Shaping a helical minibinder for a charged surface on a SiaC family protein

A binder at this site had to face helices on which many acidic side chains lie beside a few basic and greasy ones. Covering such a surface strips water from charged groups, a cost that suitable partners must repay. The target was a SiaC family regulatory phosphoprotein domain-containing protein from Cytophagales, possibly a single domain of it. All structures and outcomes here were computed, and none was measured in an assay.

Target sequence: MDTLYLEATKYTPEVKLDADKGIFELMGSMYPEYCEEFLQPVLAWFGVYRNRPNRETKVSIRLEYINTDCTRTLYNLFLTLKKIPNTRVVWLYPTEGGKDMKEMGEDYAEDLDLPFEIKNVGK

Starting binder, 89 residues: SKELEKLKKAQIKNAKKIKKQFQAVDYKKYPVTKRELERIPKFIDEVIEDIKEAETVEDAENATRFHVKQLRRFAKKKGLKFYLPLTPQ

Predicted structure:
């Protein structure tokens, strides 16, 4: 399966999805003009990946900021991930200014039947 | 089921009430841009569609609860003092 790489911008996170290497990462900030357009390639990638997933899938997410409407689009990504066997999310938040992001990760974990690890990364 | 449809109806009514509260905000009185505020009614309309598409009581409850929490977070950050109940009852 082809790798998906999206370079980070000021408004969108870096995305690395590499099934062969077992890398599934979204890192940065997410407040694009159109959240659905930004995440559509990621949703499509996982839509194909779920047909022949790895034995284990660990999706790492570290967001410094996400706007309100993108929280719904990310929720829909997690609904897709929920359908993939042996999949879990690692939600990374910084110590400095990370209270909102920690609480948001806890909201996702509470309201999705998908294993979440809410993890402090120091900075 | 009748239970699911009754729940959906109540949730949609609650979401529409929340939407009206955001639509009534004079953005000039709060630390919010016109654009930020205009995104919220669209977000709520999309949540209403998610509720309509839910196939179980649990799915409808989880989706509504999560998205109302995000609206509460937005409102708190912007100093908007709304009543935003997590459940319609």
């Amino acid at each position: 399966m082809d790798t998906l790489y999206l370079e980070a911008t000021k408004y969108t996170p870096e995305v690395k999805l590499d099934a062969d290497k077992g890398i599934f990462e979204l890192m940065g900030s997410m407040y694009p003009e159109y959240c659905e357009e930004f995440l559509q390639p990621v949703l499509a990638w996982f839509g194909v990946y779920r047909n022949r997933p790895n034995r284990e899938t660990k999706v790492s997410i570290r967001l410094e900021y996400i706007n309100t409407d993108c929280t719904r689009t990310l929720y829909n990504l997690f609904l897709t991930l929920k359908k993939i066997p042996n999949t879990r999310v690692v939600w990374l938040y910084p110590t400095e200014g990370g209270k909102d992001m920690k609480e948001m990760g806890e909201d996702y974990a509470e309201d999705l039947d998908l294993p979440f690890e809410i993890k402090n990364v120091g900075k | 089921s009748k239970e699911l449809e009754k729940l959906k109806k109540a949730q949609i009514k609650n979401a529409k009430k929340i939407k009206k509260q955001f639509q009534a905000v004079d953005y000039k009185k709060y630390p919010v841009t016109k654009r930020e505020l205009e995104r919220i009614p669209k977000f709520i309309d999309e949540v209403i569609e998610d509720i309509k598409e839910a196939e179980t009581v649990e799915d409808a409850e989880n989706a509504t609860r999560f998205h109302v929490k995000q609206l509460r977070r937005f409102a708190k950050k912007k100093g908007l003092k709304f009543y935003l109940p997590l459940t319609p009852q």

The binder met the target with its second and third helices. Each round made a pair of swaps in the parent sequence, meaning the best design so far.

Round 1 made R35->K + R73->L. The binder's R35 had formed a salt bridge with the target's E33, while R73 bridged to target D107 and lay against M104. Computed binding went down sharply. K35 kept its bridge, but L73 only grazed D107, and binder K69 lost its bridges to E110 and D111. Removing a positive charge beside these acids was the likelier cause.

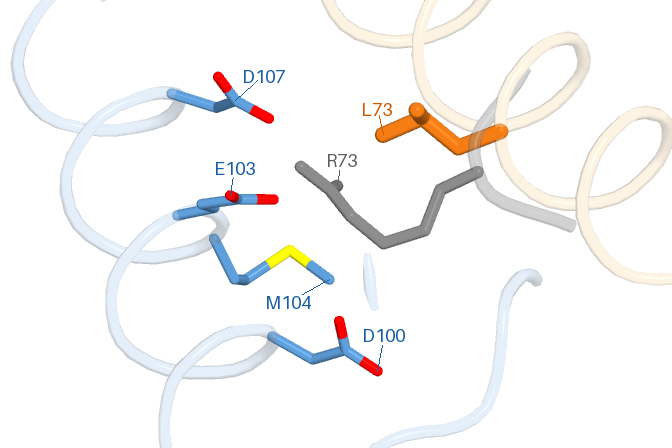
R73->L near D100, E103, M104 and D107, with the old side chain gray, the new one orange and target residues blue. Only one of the repeated predictions is pictured each time, with dashes for its possible hydrogen bonds; the text goes by what most predictions agree on, which may be fewer bonds.

Round 2 tried F66->R + K69->Y, both on the third helix. F66 had nestled among target T71, Y75, D107, Y108 and D111, and K69 had paired with E110 and D111. Computed binding went far down, and the variant could not be placed reliably. Losing either the ring or the charge could have been responsible.

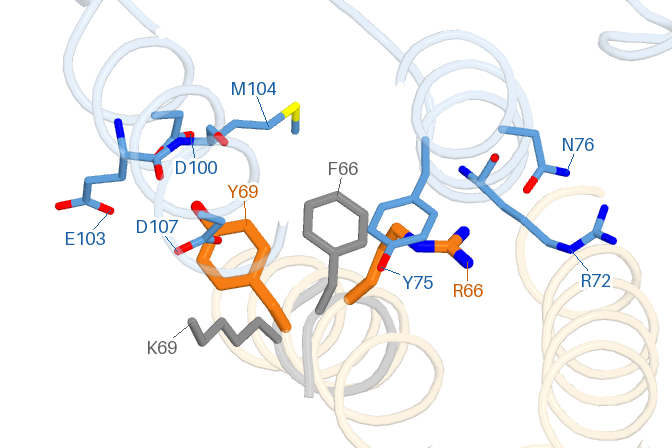
F66->R + K69->Y, laid onto the earlier pose, near target residues including R72, Y75 and D107.

In round 3 came F43->H + F74->L. F43, on the second helix, had rested against target T68, D69 and R72, whereas F74 only brushed T68. Computed binding went down steeply. H43 no longer reached D69, L74 made no lasting contact, and binder I40 left T68. The smaller, more polar histidine probably covered this patch less well.

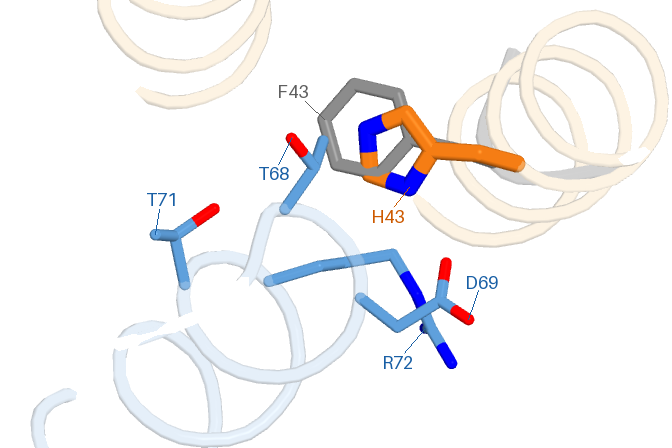
F43->H beside target T68, D69, T71 and R72.

Round 4 introduced E46->K + N62->G. E46 had bridged to target R72 but sat near the like-charged E36, and N62 had skimmed Y75 and D111. Computed binding went up, and this became the parent sequence. K46 still leaned on R72, despite their shared charge. The backbones of G62 and A63 now hydrogen-bonded to target Y75, binder D50 to N76, and binder D59 paired with K82. Glycine may have let the helix settle closer, though relief from E36 could also have helped.

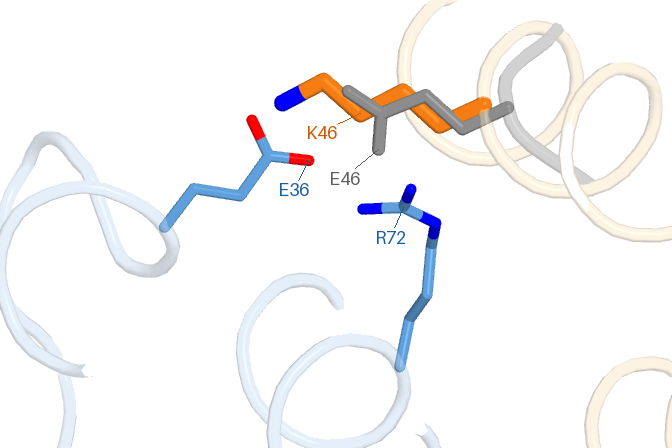
E46->K with target E36 and R72.

Round 5 tested F43->E + K46->Q, replacing the ring over target T68, D69 and R72 and the lysine beside R72. Computed binding went down heavily, with no dependable binding arrangement. A glutamate at 43 would plausibly both remove nonpolar cover and repel D69.

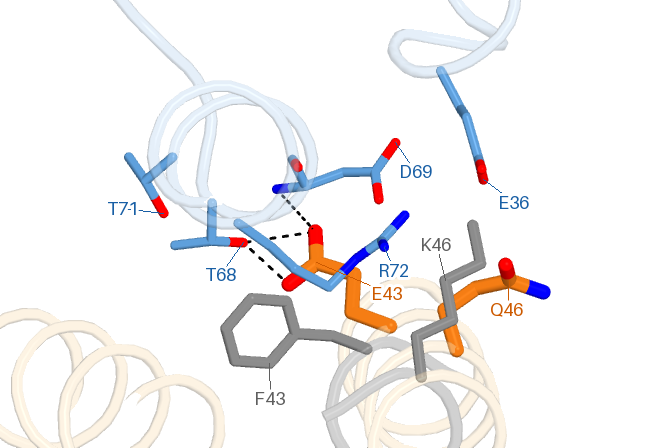
F43->E + K46->Q near target E36, T68, D69, T71 and R72.

Round 6 combined R65->Q + K69->E. Both old residues had bridged to target D111, and K69 also to E110. Computed binding went down by a wide margin. Q65 and E69 kept only glancing contacts, with D111 and D107 respectively. Removing positive charge and adding negative charge probably suited this acidic cluster poorly.

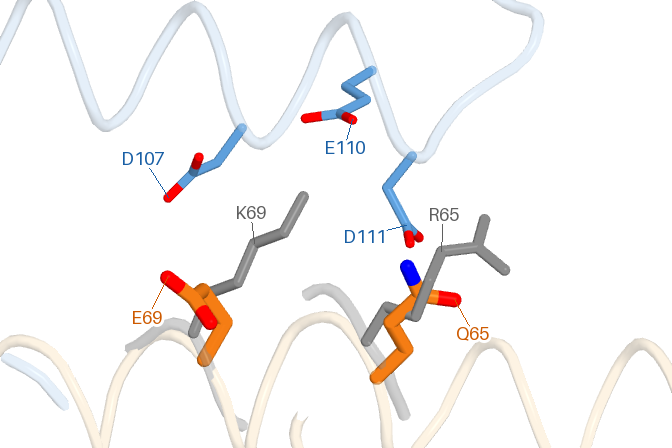
R65->Q + K69->E facing target D107, E110 and D111.

The swaps in round 7 were N14->Q + P41->V, on the first and second helices, and neither old residue had held onto the target. Computed binding went up, so both were carried into the parent sequence. The new residues made no lasting target contact either, leaving the gain unexplained by contacts. Replacing a proline may have steadied the second helix.

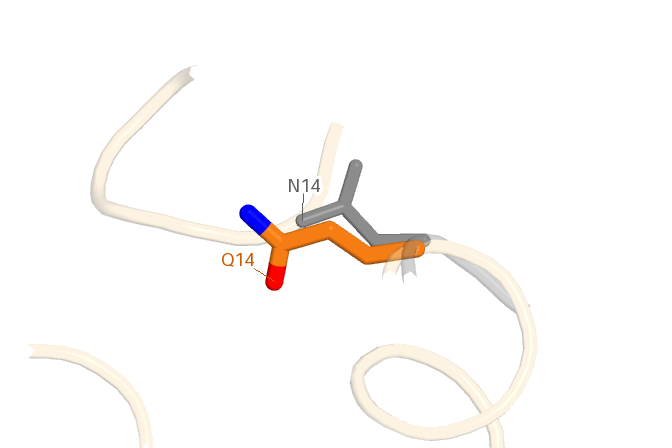
N14->Q, with no target residue close enough to draw.

Round 8 made A63->M + R65->Y. A63 had sat against target Y75, and R65 had paired with D111. Computed binding went far down, and no trustworthy model of the complex emerged. The lost salt bridge was a plausible cause, although methionine may also have fitted badly.

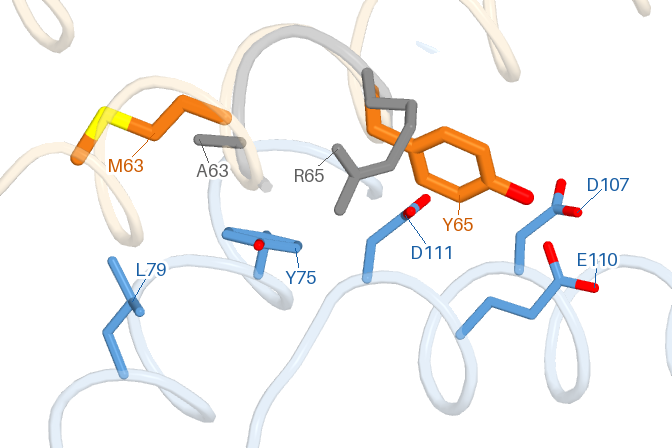
A63->M + R65->Y, laid onto the earlier pose, near target Y75, L79, D107, E110 and D111.

Round 9 brought E55->K + G62->V. E55, in a loop, had just reached target K83, and G62 had offered its backbone to Y75. Computed binding went down. K55 was out of steady contact, and V62 pressed on Y75 and D111 without the hydrogen bond. Binder D50 and D59 lost their links to N76 and K82, suggesting that valine held the surfaces apart.

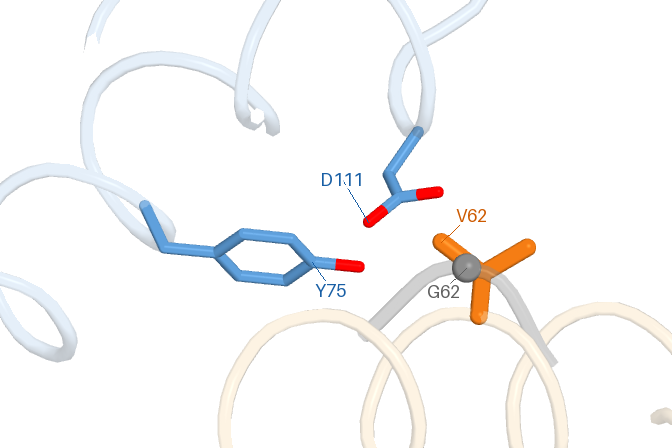
G62->V beside target Y75 and D111.

In round 10 the swaps were D50->E + F66->V. D50 had engaged target R72 and N76, and F66 had filled the space around Y75 and Y108. Computed binding went down sharply. E50 kept R72 but lost N76, while V66 no longer reached T71 or D107. Incomplete filling by valine may have mattered, but so may the longer acid.

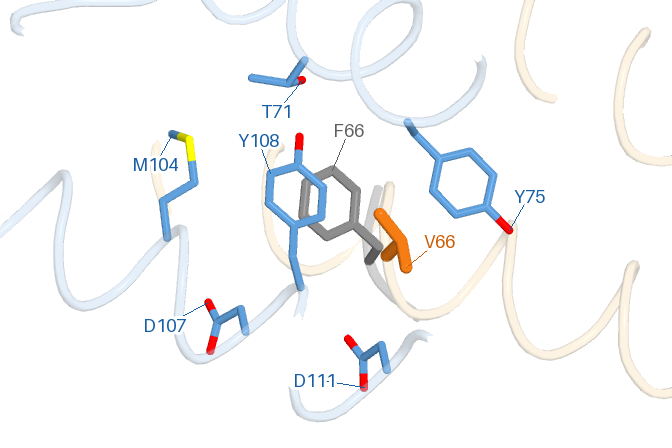
F66->V among target T71, Y75, M104, D107, Y108 and D111.

Round 11 tried H67->E + Q70->E. H67 had lain against target R72 and Y75, and Q70 had hydrogen-bonded to D107. Computed binding went down greatly, and the binder's position became uncertain. Glutamate lacks glutamine's hydrogen-bond donor and would be expected to repel D107, though losing the histidine ring may have contributed.

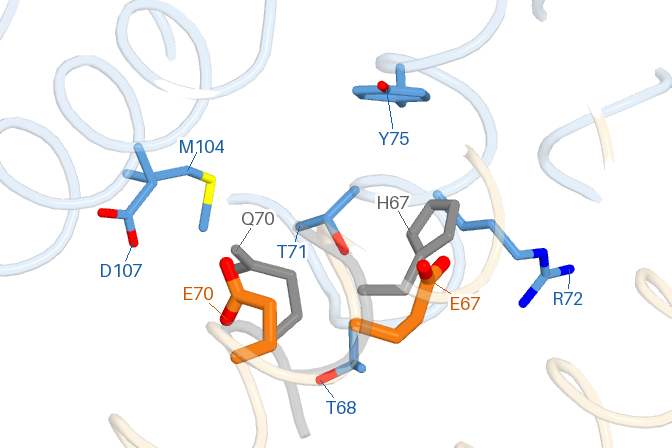
H67->E + Q70->E near target residues including R72, Y75 and D107.

Round 12 paired F43->E + D59->K. F43 had covered target T68, D69 and R72, and D59 had bridged to K82. Again computed binding went far down, without a reliable placement. Each swap would have put like charges together, at D69 and K82, so neither could be singled out.

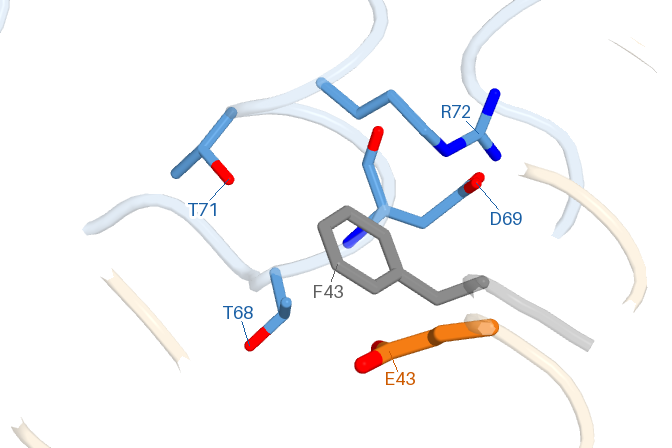
F43->E beside target T68, D69, T71 and R72.

Round 13 made G62->N + H67->N, restoring the original residue at 62. Both G62 and H67 had contacted target Y75, and H67 also R72. Computed binding went down steeply. N62 hydrogen-bonded to Y75 and touched L79, but N67 kept only R72, and the links to N76 and K82 vanished. Added bulk at 62 and the missing ring at 67 may both have disturbed the fit around Y75.

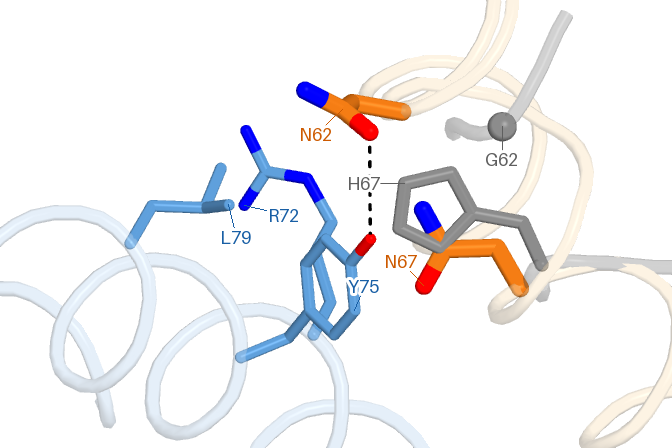
G62->N + H67->N near target R72, Y75 and L79, with the old binder laid onto the new pose.

Round 14 tested K46->R + R73->K. In the current parent sequence, K46 bridged to target D69 while lying against R72, and R73 bridged to D107. Computed binding stayed about level, and the parent sequence was retained. Both bridges survived, although binder K77 lost D100, suggesting that either basic side chain could serve at these positions.

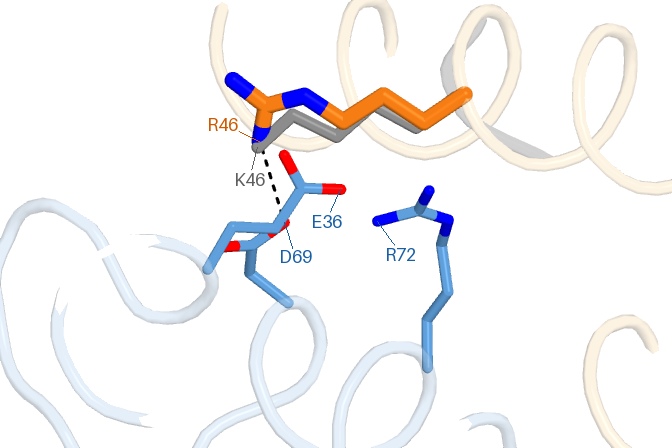
K46->R near target E36, D69 and R72.

Round 15 introduced K46->D + F66->A, replacing the partner of target D69 and the ring beside Y75 and Y108. Computed binding went down. D46 bridged to R72 but sat near the acidic E36, and A66 touched only Y75 and D111. An underfilled space at 66 probably contributed, though the contacts did not explain why this pair cost less than the one containing valine.

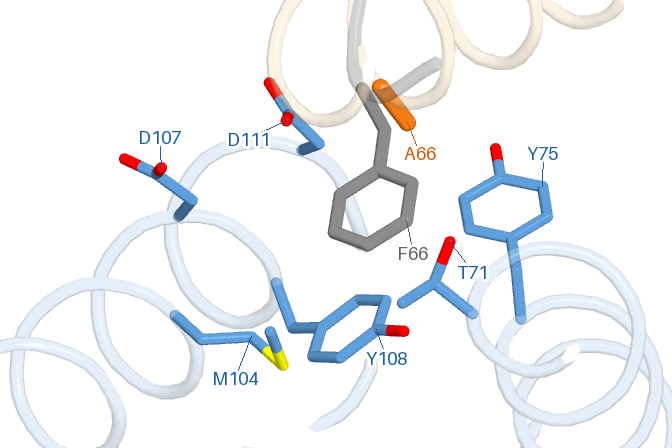
F66->A among target T71, Y75, M104, D107, Y108 and D111.

Round 16 used K46->F + R65->F, where the old residues had paired with target D69 and D111 respectively. With these swaps, computed binding went down. F46 rested on R72, and F65 hardly met D111. Both salt bridges were gone, and the rings apparently did not compensate.

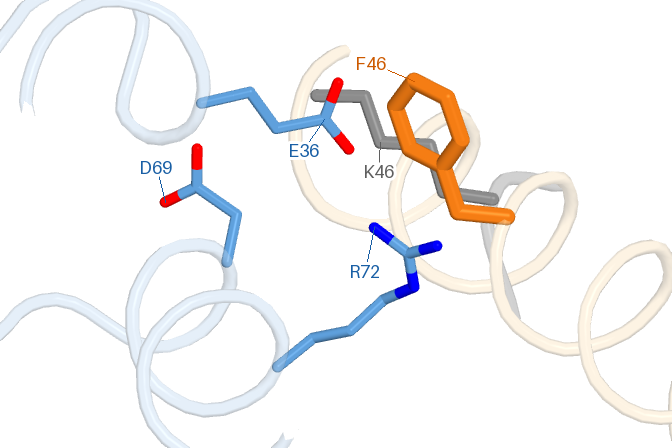
K46->F near target E36, D69 and R72.

Round 17 made Q70->T + R73->V, at two positions that had bonded to target D107. Computed binding went down. T70 merely brushed T68 and T71, and V73 had no lasting contact. The short, branched side chains probably left D107 short of polar partners.

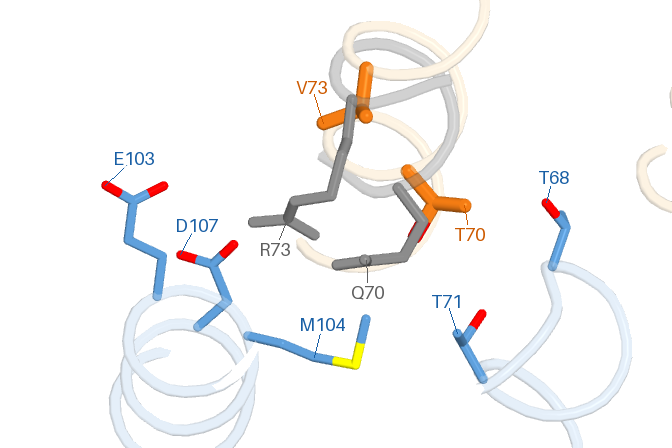
Q70->T + R73->V near target T68, T71, E103, M104 and D107.

Round 18 tried K46->W + A63->L. K46 had contacted target D69 and R72, and A63 had contacted Y75. Computed binding was essentially unchanged, and the swaps were not kept. W46 lay against R72, L63 preserved the Y75 contacts, and binder R39 picked up D69. Position 46 therefore seemed not to require a positive charge.

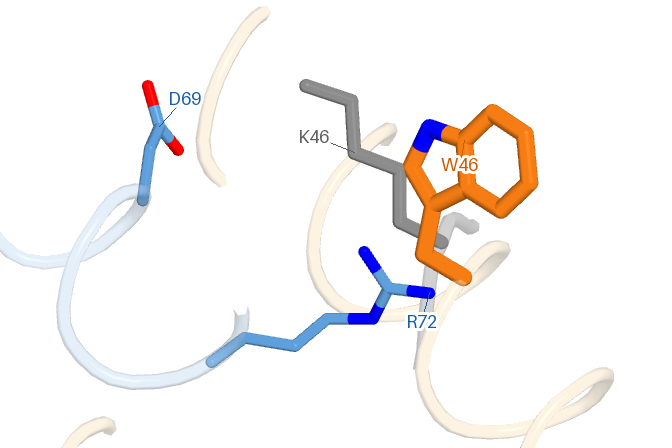
K46->W beside target D69 and R72.

The best design was the one from round 7, carrying N14->Q + P41->V + E46->K + N62->G. Its computed binding was far above the start's, and its interface was predicted with confidence.

Final binder: SKELEKLKKAQIKQAKKIKKQFQAVDYKKYPVTKRELERIVKFIDKVIEDIKEAETVEDAEGATRFHVKQLRRFAKKKGLKFYLPLTPQ

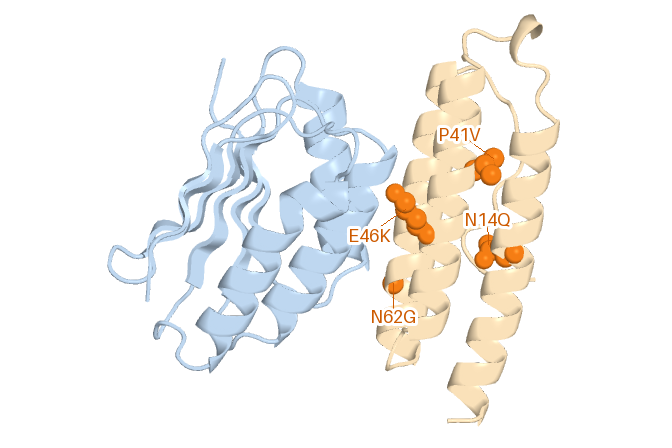
The final complex, with the target pale blue, the binder pale orange and the changed side chains as orange spheres.

Because swaps always came in pairs, preferences at single positions remained inferences. The predictions favored a core of binder rings: F43 over target T68, D69 and R72, F66 among T71, Y75 and Y108, and H67 against R72 and Y75. Around it they favored matched polar partners, with basic residues at binder 65, 69 and 73 facing D107, E110 and D111, glutamine at 70 for D107, and aspartates at 50 and 59 for R72, N76 and K82. Glycine was preferred at 62, beside Y75, and valine over proline at 41 possibly helped, while 46 and 63 accepted some larger side chains. The predictions argued against shrinking or charging the core rings, adding bulk at 62, and replacing the partners of the target's acidic cluster with acidic or greasy residues.